# Shaping a nanobody against 6-carboxy-5,6,7,8-tetrahydropterin synthase

A tryptophan on a helix is the landmark of this site on bacterial 6-carboxy-5,6,7,8-tetrahydropterin synthase. Other aromatic residues lie around it, and nearby a second helix ends in a loop, leaving backbone available for hydrogen bonds.

Target sequence: MFRITKQFHFSASHQLLRLADDHPCKRLHGHNYIVEIELAADALDENGFVRDYHDLAAFQRYVDETLDHRHLNDVFGHDAVTAEWLAKHFFDWCRERLPETSCVRVSETPKTWAEYRP

Starting nanobody (VHH) sequence: EVQLVESGGGQVETGGSLRLSCQASGSTSGIISMAWFRQRPGKEREFVATILTVGGRTTYGSSVKGRFTISRDNAKSTVYLQMNSLKPEDTAVYYCYAYANGRASWGQGTQVTVSS

Co-folded model of the target and the binder:
């Protein structure tokens, strides 16, 4: 099994409105998100790749044009946009376009990561 | 610019069902999400359900999960809300929502009234 990863960054705000009123994350707040996309294959192609990293350019554009400097509750139309929720969403987005997509990890802080692996 | 038109509201007895429809028009190719919100009497507008263009992933408010189903017609930029097992507490104006091209759009709302 061969694996490659690429990281992407964006800044966005959200509110986790389902939490108790005194929970800090219920208030409007922002993060510098890091998204790590993992692609995997059992065999390399004729050029020795799992996948050309340039094929993630569409994901870069998606992040830059739709998420960066946005309020995620508005973008996704709900109030539970957690790191875990985003990991699954980004996995679905990438998997639809790149079948080698095997895992997505999302970080809201330098020390914490959420992962989606089917 | 996206314009949204709701239909399907009305009066129904407790335990009954209704299906709301929302037709999107205008710049619909840029839609990221479509959703339903509601405003109950004396309450602030609250989230009900959302569906994403990518993957068709749905998310529900806790008070409606298991009773309501959001769905989308891929070809027509139309979103539906199937509301089953309705309760008097579901009485509200239901608003269609879309996020597209960096902005949110709202419909005018449709009244749902659930009688005892």
């Amino acid at each position: 099994m061969f694996r490659i990863t690429k990281q992407f960054h964006f800044s966005a705000s959200h509110q986790l409105l389902r939490l108790a009123d005194d929970h800090p994350c219920k208030r409007l707040h922002g993060h510098n998100y890091i998204v790590e996309i993992e692609l995997a294959a059992d065999a390399l192609d004729e050029n020795g790749f799992v996948r050309d990293y340039h094929d993630l350019a569409a994901f870069q554009r998606y992040v830059d044009e739709t998420l960066d400097h946005r309020h995620l509750n508005d973008v996704f139309g709900h109030d539970a946009v957690t790191a875990e929720w985003l990991a699954k969403h980004f996995f679905d987005w990438c998997r639809e376009r790149l079948p080698e997509t095997s895992c997505v990890r999302v970080s809201e802080t330098p020390k914490t990561w959420a992962e989606y692996r089917p | 610019e996206v314009q949204l038109v709701e239909s399907g509201g009305g009066q129904v007895e407790t335990g009954g069902s209704l299906r709301l429809s929302c037709q999107a028009s205008g710049s619909t190719s840029g839609i990221i999400s479509m959703a339903w919100f509601r405003q109950r009497p004396g309450k602030e507008r609250e989230f009900v359900a959302t569906i994403l263009t990518v993957g068709g992933r749905t998310t529900y408010g806790s008070s409606v999960k298991g009773r309501f189903t959001i769905s989308r017609d891929n070809a027509k930029s139309t979103v539906y809300l199937q509301m089953n097992s309705l309760k008097p507490e579901d009485t509200a104006v239901y608003y269609c929502y879309a996020y597209a091209n960096g902005r949110a759009s709202w419909g005018q709302g449709t009244q749902v009234t659930v009688s005892s």

All structures and binding outcomes described here are computed predictions, not measurements. Numbering is sequential along each chain and follows no antibody scheme.

At the start, the binder's CDR2 covers the landmark, target W85, while CDR1, CDR2, CDR3 and the framework all meet the target stretch from D74 to H78. Every substitution is in the binder, and each variant is built from and compared with the working design, meaning the best one so far.

## The helix end and the aromatic patch

Binder Y99, in CDR3, rests against target D74 and V75. How would you describe the impact of Y99D on binding?

Strongly negative, by prediction, so the starting design stays. The variant finds no reliable placement on the target. Aspartate removes a broad ring and puts negative charge near target D74, and either change could be responsible.

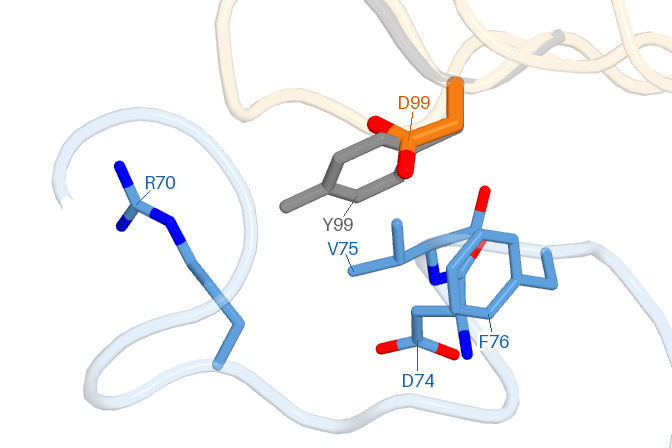
Y99D is shown with the old side chain in gray, the new one in orange, and target R70, D74, V75 and F76 in blue. In every panel, a dashed line is a polar contact in that particular model; the description keeps to bonds found in a majority of the models.

Binder L52, in CDR2, sits among target F76, W85 and H89. How would you characterise the outcome of L52F?

Predicted binding is severely impaired, and leucine is kept. No convincing complex forms. An aromatic neighbourhood need not welcome another ring, and rigid phenylalanine probably fits this space poorly.

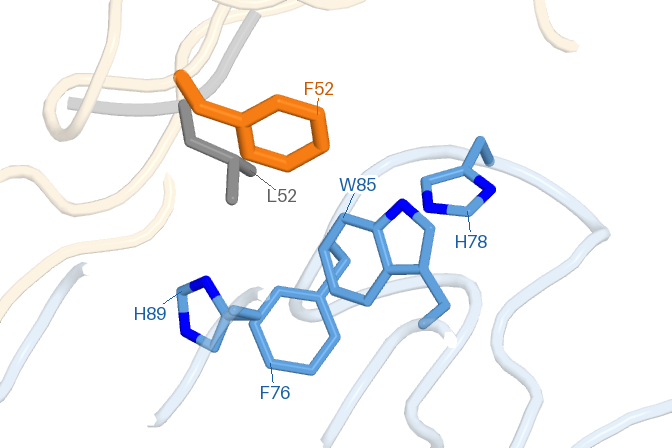
L52F is shown among target F76, H78, W85 and H89.

Binder G55 in CDR2 only grazes target E96, as G102 in CDR3 does target R70. With G55S and G102N together, is binding increased, decreased or unchanged?

Increased, in the prediction, and both enter the working design. S55 lies against target D92, while N102 hydrogen-bonds to the backbone of target E65 and both bonds to and leans on target R70. Small polar side chains seem to reach partners that glycine cannot, though neither substitution can be credited separately.

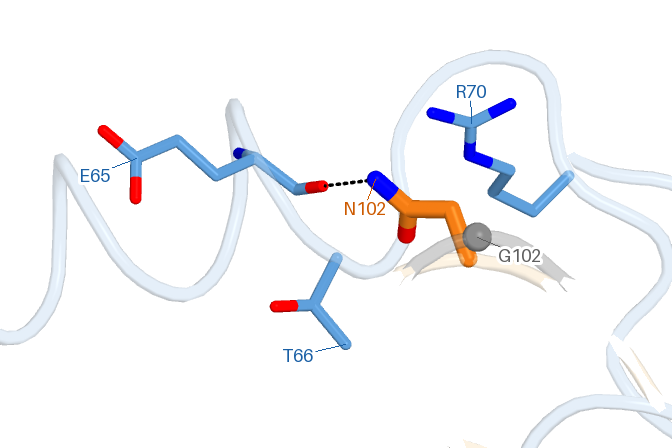
G102N is shown beside target E65, T66 and R70.

In CDR2, binder T50 bonds to the backbone of target F76 and touches G77 and H78, while binder R57 bonds to the backbone of target W85 and lies along W85 and K88. Binder N102 holds target E65 and R70. Is the variant with T50H, R57E and N102Y a gain or a loss?

A large predicted loss, with no dependable pose, so it is set aside. Three hydrogen-bonding residues change at once, and either the added bulk or the reversed charge could be at fault.

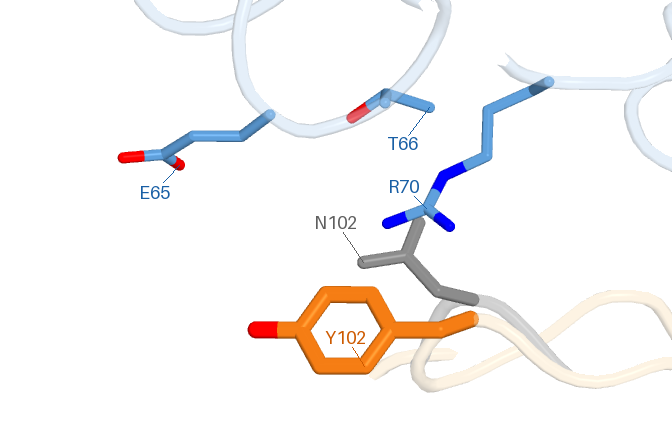
N102Y is shown near target E65, T66 and R70.

In the working design, binder L52 touches target W85 and H89, and binder V54 just brushes target W93, E96 and R97. Binder R57 still engages target W85 and K88. Would combining L52I, V54I and R57S hurt binding?

No, it is predicted to help, and all three are carried forward. I52 meets target F76 and W85, I54 reaches target Y62, H89 and W93, and S57 only skims target D92. Better nonpolar packing plausibly outweighs the lost arginine contacts, but the individual shares are unknown.

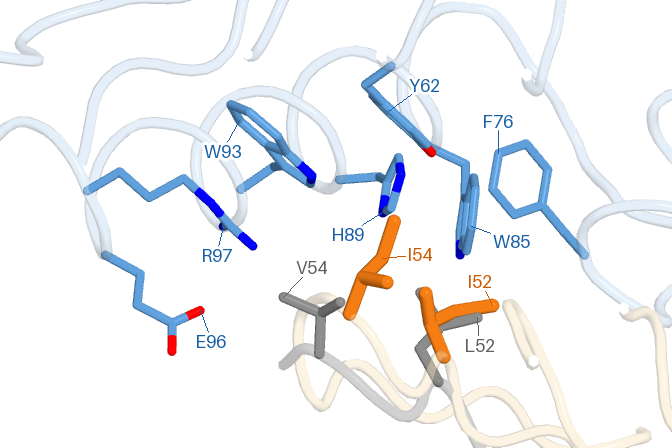
V54I and L52I are shown with target Y62, F76, W85, H89 and W93.

## CDR1 and the nonpolar face of CDR2

Binder S33, in CDR1, bonds to the backbone of target V75 and touches F76. Binder I52 and I54 lie on the target's aromatic patch. What impact would you expect from S33Y, I52V and I54V?

A very negative one is computed, with no credible pose, and the variant is dropped. Tyrosine may be too large for serine's place against the backbone, although both valines also remove packing surface.

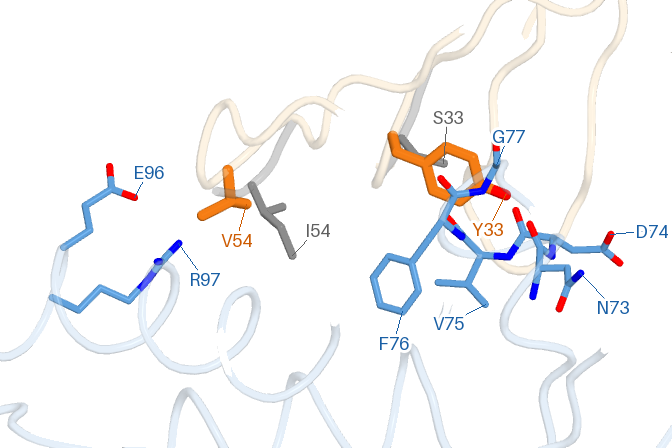
S33Y and I54V are shown with target V75, F76, E96 and R97.

Binder I32, in CDR1, touches target T66, and binder I54 contacts target Y62, H89 and W93. How would you characterise binding with I32Y and I54N?

Greatly impaired, as modelled, so both isoleucines stay. Y32 hydrogen-bonds to target Y62 and H89 and contacts Y62, T66, V75 and F76, while binder F47 and T50 gain packing. However, N54 has no steady partner, binder I52 loses target W85, and binder N102 loses its bond to target E65. The new contacts may come at the expense of the fit elsewhere.

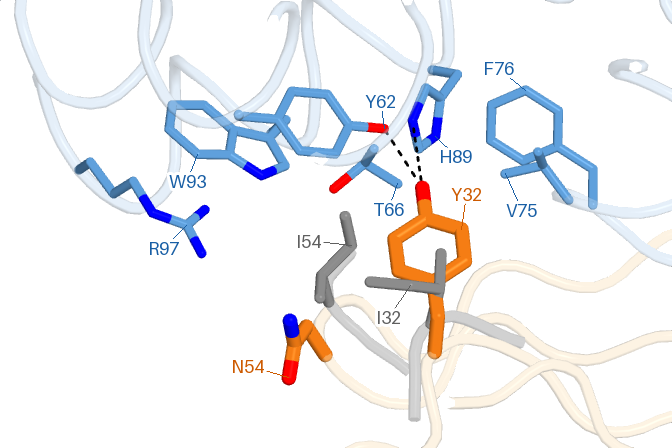
I32Y and I54N are shown with target Y62, T66, F76, H89 and W93.

Binder I52 sits against target F76 and W85, and binder N102 bonds to target E65 and R70. Do I52M and N102P leave binding increased, decreased or unchanged?

Decreased, by prediction, and neither is retained. M52 keeps both partners and adds target H89, whereas P102 scarcely reaches target R70. Binder N101 takes over the hydrogen bonds, and framework F47 loses target D79. With so much compensated, the contacts do not clearly explain the decline.

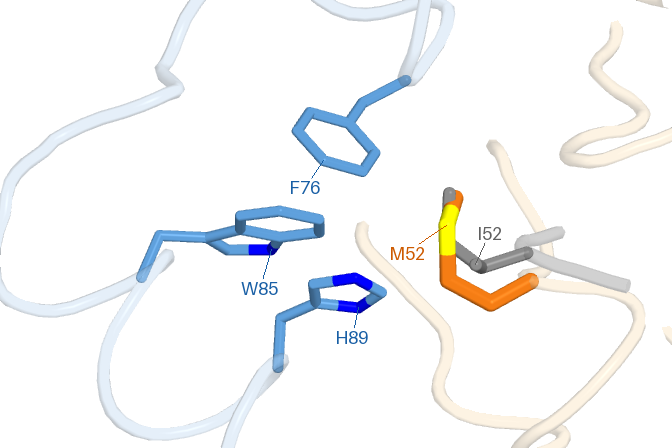
I52M is shown among target F76, W85 and H89.

Binder I54 lies against target Y62, H89 and W93. In your view, is I54P a gain or a loss?

Seemingly neither: predicted binding is about the same, and isoleucine stays. Proline makes only glancing contact with target E96 and R97. This suggests that isoleucine's aromatic contacts are dispensable, or that proline offsets their loss by stiffening the loop.

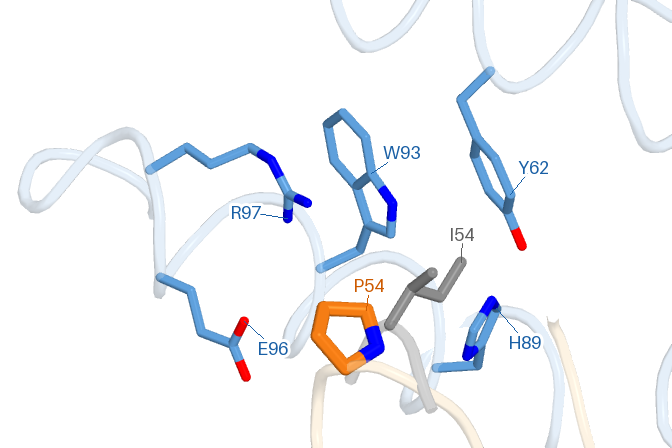
I54P is shown with target Y62, H89, W93, E96 and R97.

Binder T59, in CDR2, touches target H78 and hydrogen-bonds to W85, while binder I52 contacts target F76 and W85. Before I52W with T59K goes on an order sheet, does the pair hurt binding?

Yes, predicted binding suffers badly, and the pair is left behind. No trustworthy complex emerges. Tryptophan probably crowds position 52, as phenylalanine seems to, though replacing threonine with a long, charged lysine may contribute.

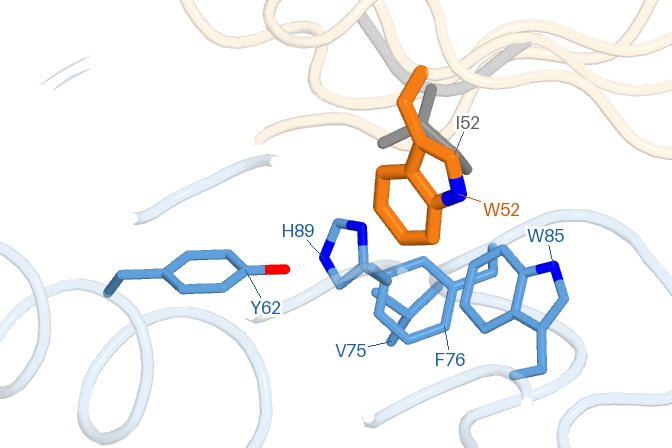
I52W is shown among target Y62, V75, F76, W85 and H89.

## CDR3 and the charged rim

Binder S57 lightly touches target D92. Binder Y97, in CDR3, bonds to the backbone of target D74 and rests on D74 and G77. How would you describe the impact of S57D with Y97V?

Sharply negative in the prediction, with no reliable pose, so the working design stands. Valine cannot supply tyrosine's hydrogen bond, and aspartate may repel target D92. This variant cannot separate the two effects.

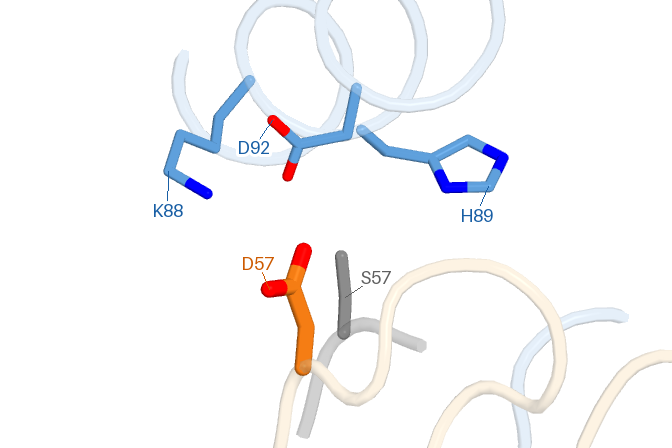
S57D is shown beside target K88, H89 and D92.

Binder N102 bonds to the backbone of target E65 and both bonds to and packs against R70. How would you characterise the outcome of N102H?

Computed binding is essentially unchanged, and asparagine remains. Histidine keeps both interactions with target R70 but lacks the bond to E65, which suggests that this backbone bond is not essential.

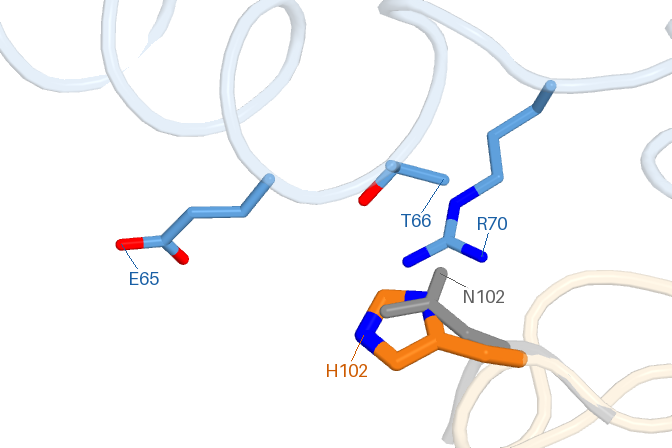
N102H is shown beside target E65, T66 and R70.

Binder T59 engages target H78 and W85, and binder Y99 covers target D74 and V75. Would you class binding after T59L and Y99E as increased, decreased or unchanged?

Heavily decreased, by prediction, with no settled placement, and neither is adopted. Like the earlier aspartate, glutamate trades a ring for an acid near target D74. Leucine may add to the damage because its side chain cannot hydrogen-bond to target W85.

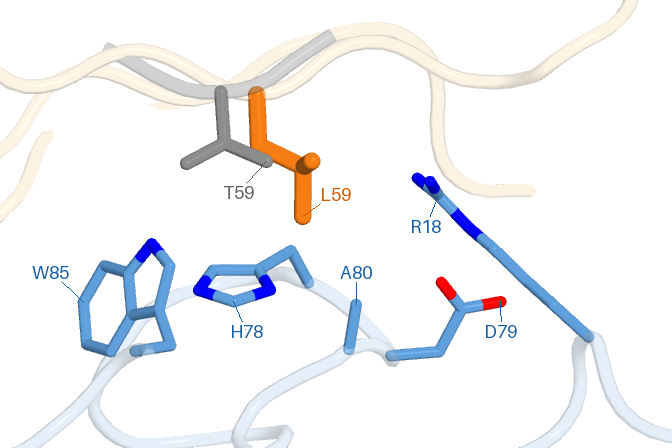
T59L is shown with target R18, H78, D79 and W85.

Binder I32 contacts target T66, while binder Y99 lies over target D74 and V75. Is I32T with Y99H a gain or a loss?

A large loss, as modelled, and the variant is discarded without a convincing pose. Histidine's smaller, more polar ring may be a poor substitute for tyrosine, but the reduced nonpolar surface at position 32 could also matter.

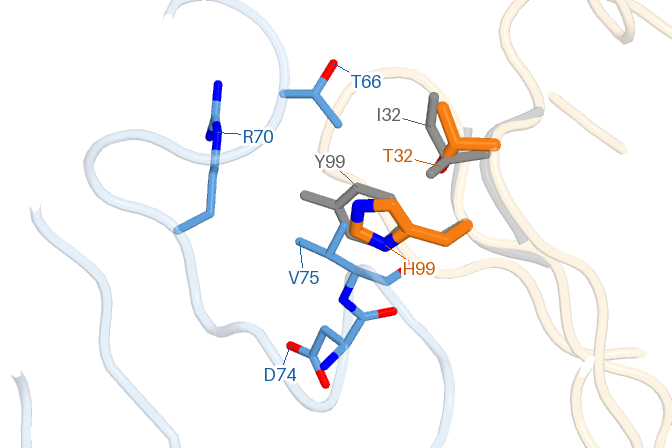
Y99H and I32T are shown with target T66, R70, D74 and V75.

Binder S33 and Y97 bond to the backbone of target V75 and D74, respectively, and binder Y99 rests on both. Would S33D, Y97H and Y99R together hurt binding?

Yes, predicted binding suffers greatly, and none is kept. The nanobody adopts a different pose: D33 bonds to target W93 and forms a salt bridge with R97, while binder H97 hydrogen-bonds to target E96 and binder R99 forms a salt bridge with it. These charge pairs apparently cannot replace the original grip on the helix end.

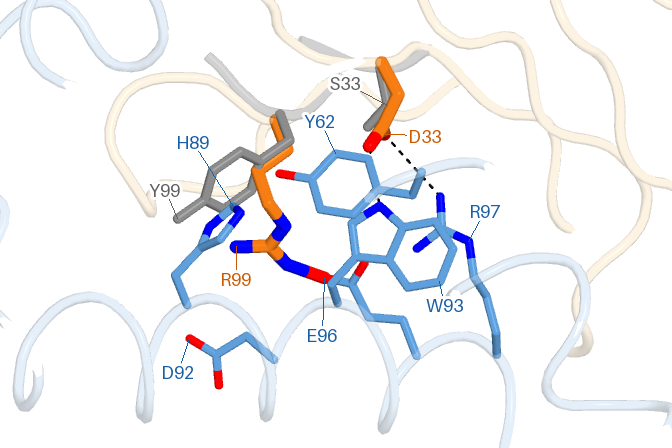
S33D and Y99R are shown with target D92, W93, E96 and R97.

## The CDR2 tip along the tryptophan helix

Binder S33 contacts target V75 and F76, binder I54 meets target Y62, H89 and W93, and binder S55 now only grazes target H89 and D92. What is the likely impact of S33G, I54R and S55Y?

Strongly negative, according to the prediction, so the working design is unchanged. No dependable complex forms. The lost serine hydroxyl, the new charge and the bulky tyrosine are all possible causes.

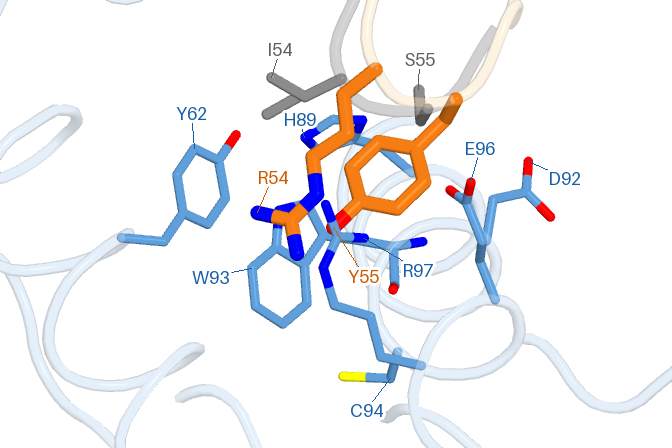
S55Y and I54R are shown with target Y62, H89, D92, W93 and R97.

Binder I54 still faces target Y62, H89 and W93. How would you characterise I54R alone?

Predicted binding is severely impaired, with no credible pose, and isoleucine stays. Arginine could therefore account for the previous result, though that does not clear its companions. Since valine and proline are accommodated here, length and charge are likelier problems than lost isoleucine contacts.

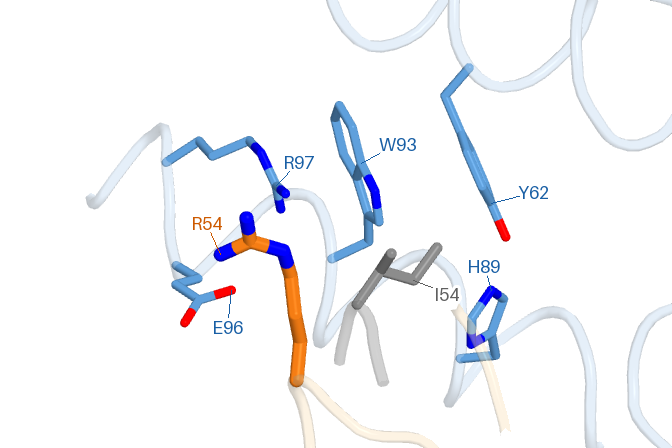
I54R is shown with target Y62, H89, W93, E96 and R97.

Binder S57 makes only a passing contact with target D92. Does S57F leave binding increased, decreased or unchanged?

Increased, as computed, and it joins the working design. F57 lies against target W85, K88 and H89. The ring probably recovers packing that the original arginine supplies, without placing a positive charge beside the target's lysine. Here the credit belongs to a single substitution.

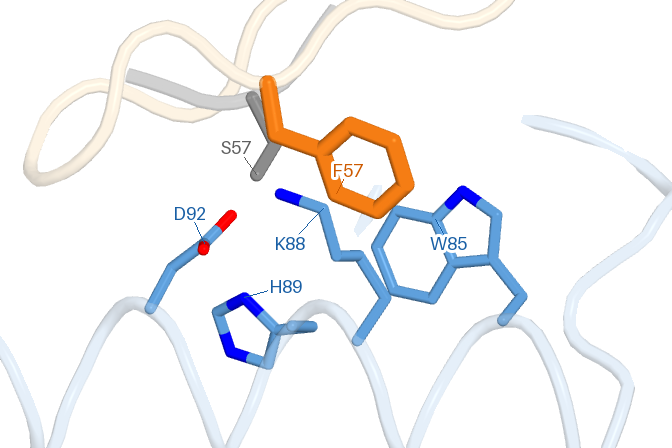
S57F is shown beside target W85, K88, H89 and D92.

Binder S55 now rests on target D92, while binder Y97 holds target D74 and G77 and binder Y99 covers target D74 and V75. Is the variant with S55A, Y97N and Y99T a gain or a loss?

A large predicted loss, with no reliable placement, and it is not carried forward. Short polar side chains probably cannot reach as far as the two tyrosines, although a contribution from S55A cannot be excluded.

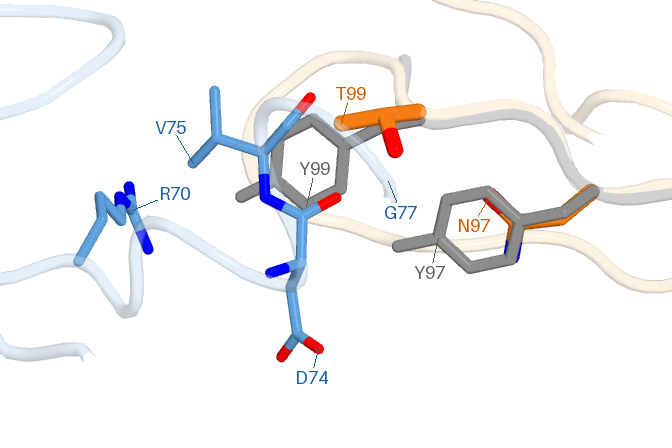
Y99T and Y97N are shown with target R70, D74, V75 and G77.

## The whole interface

The best design overall carries L52I, V54I, G55S, R57F (by way of serine) and G102N. It is predicted to bind far better than the start, with a confidently modelled interface.

Final sequence: EVQLVESGGGQVETGGSLRLSCQASGSTSGIISMAWFRQRPGKEREFVATIITISGFTTYGSSVKGRFTISRDNAKSTVYLQMNSLKPEDTAVYYCYAYANNRASWGQGTQVTVSS

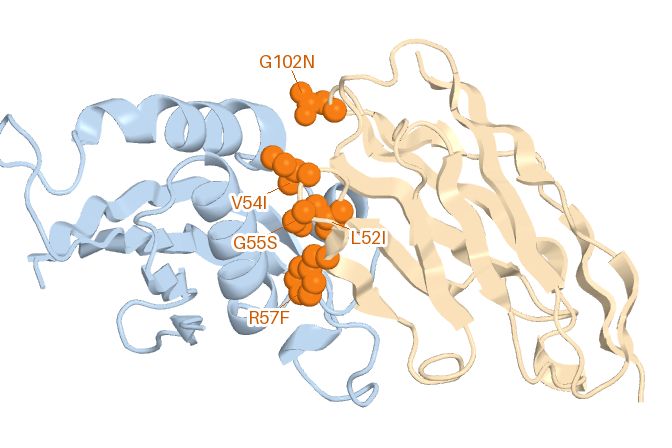
The final complex is shown with the target in pale blue, the binder in pale orange, and side chains that differ from the start as orange spheres.

Along target D74 to H78, the predictions favor keeping the backbone hydrogen bonds from binder S33, T50 and Y97, with binder Y99 packed alongside and binder T59 linking target H78 and W85. Only Y99 is tested alone, so the case for small hydroxyl residues at 33, 50 and 59 and tyrosine at 97 rests on contacts and combined substitutions. Binder I32 and framework F37, F47 and Y60 add surrounding contacts.

On the aromatic patch, the predictions favor a branched aliphatic residue of leucine or isoleucine size at binder position 52, a compact nonpolar residue at 54, and phenylalanine at 57 against target W85. At the rim, they favor serine at binder position 55 together with asparagine or histidine at 102, either of which can hydrogen-bond to target R70.

They argue against large rings at binder position 52, arginine at 54, and an acid in place of Y99. They also caution against judging a variant by its new hydrogen bonds or salt bridges without checking what the rest of the interface loses.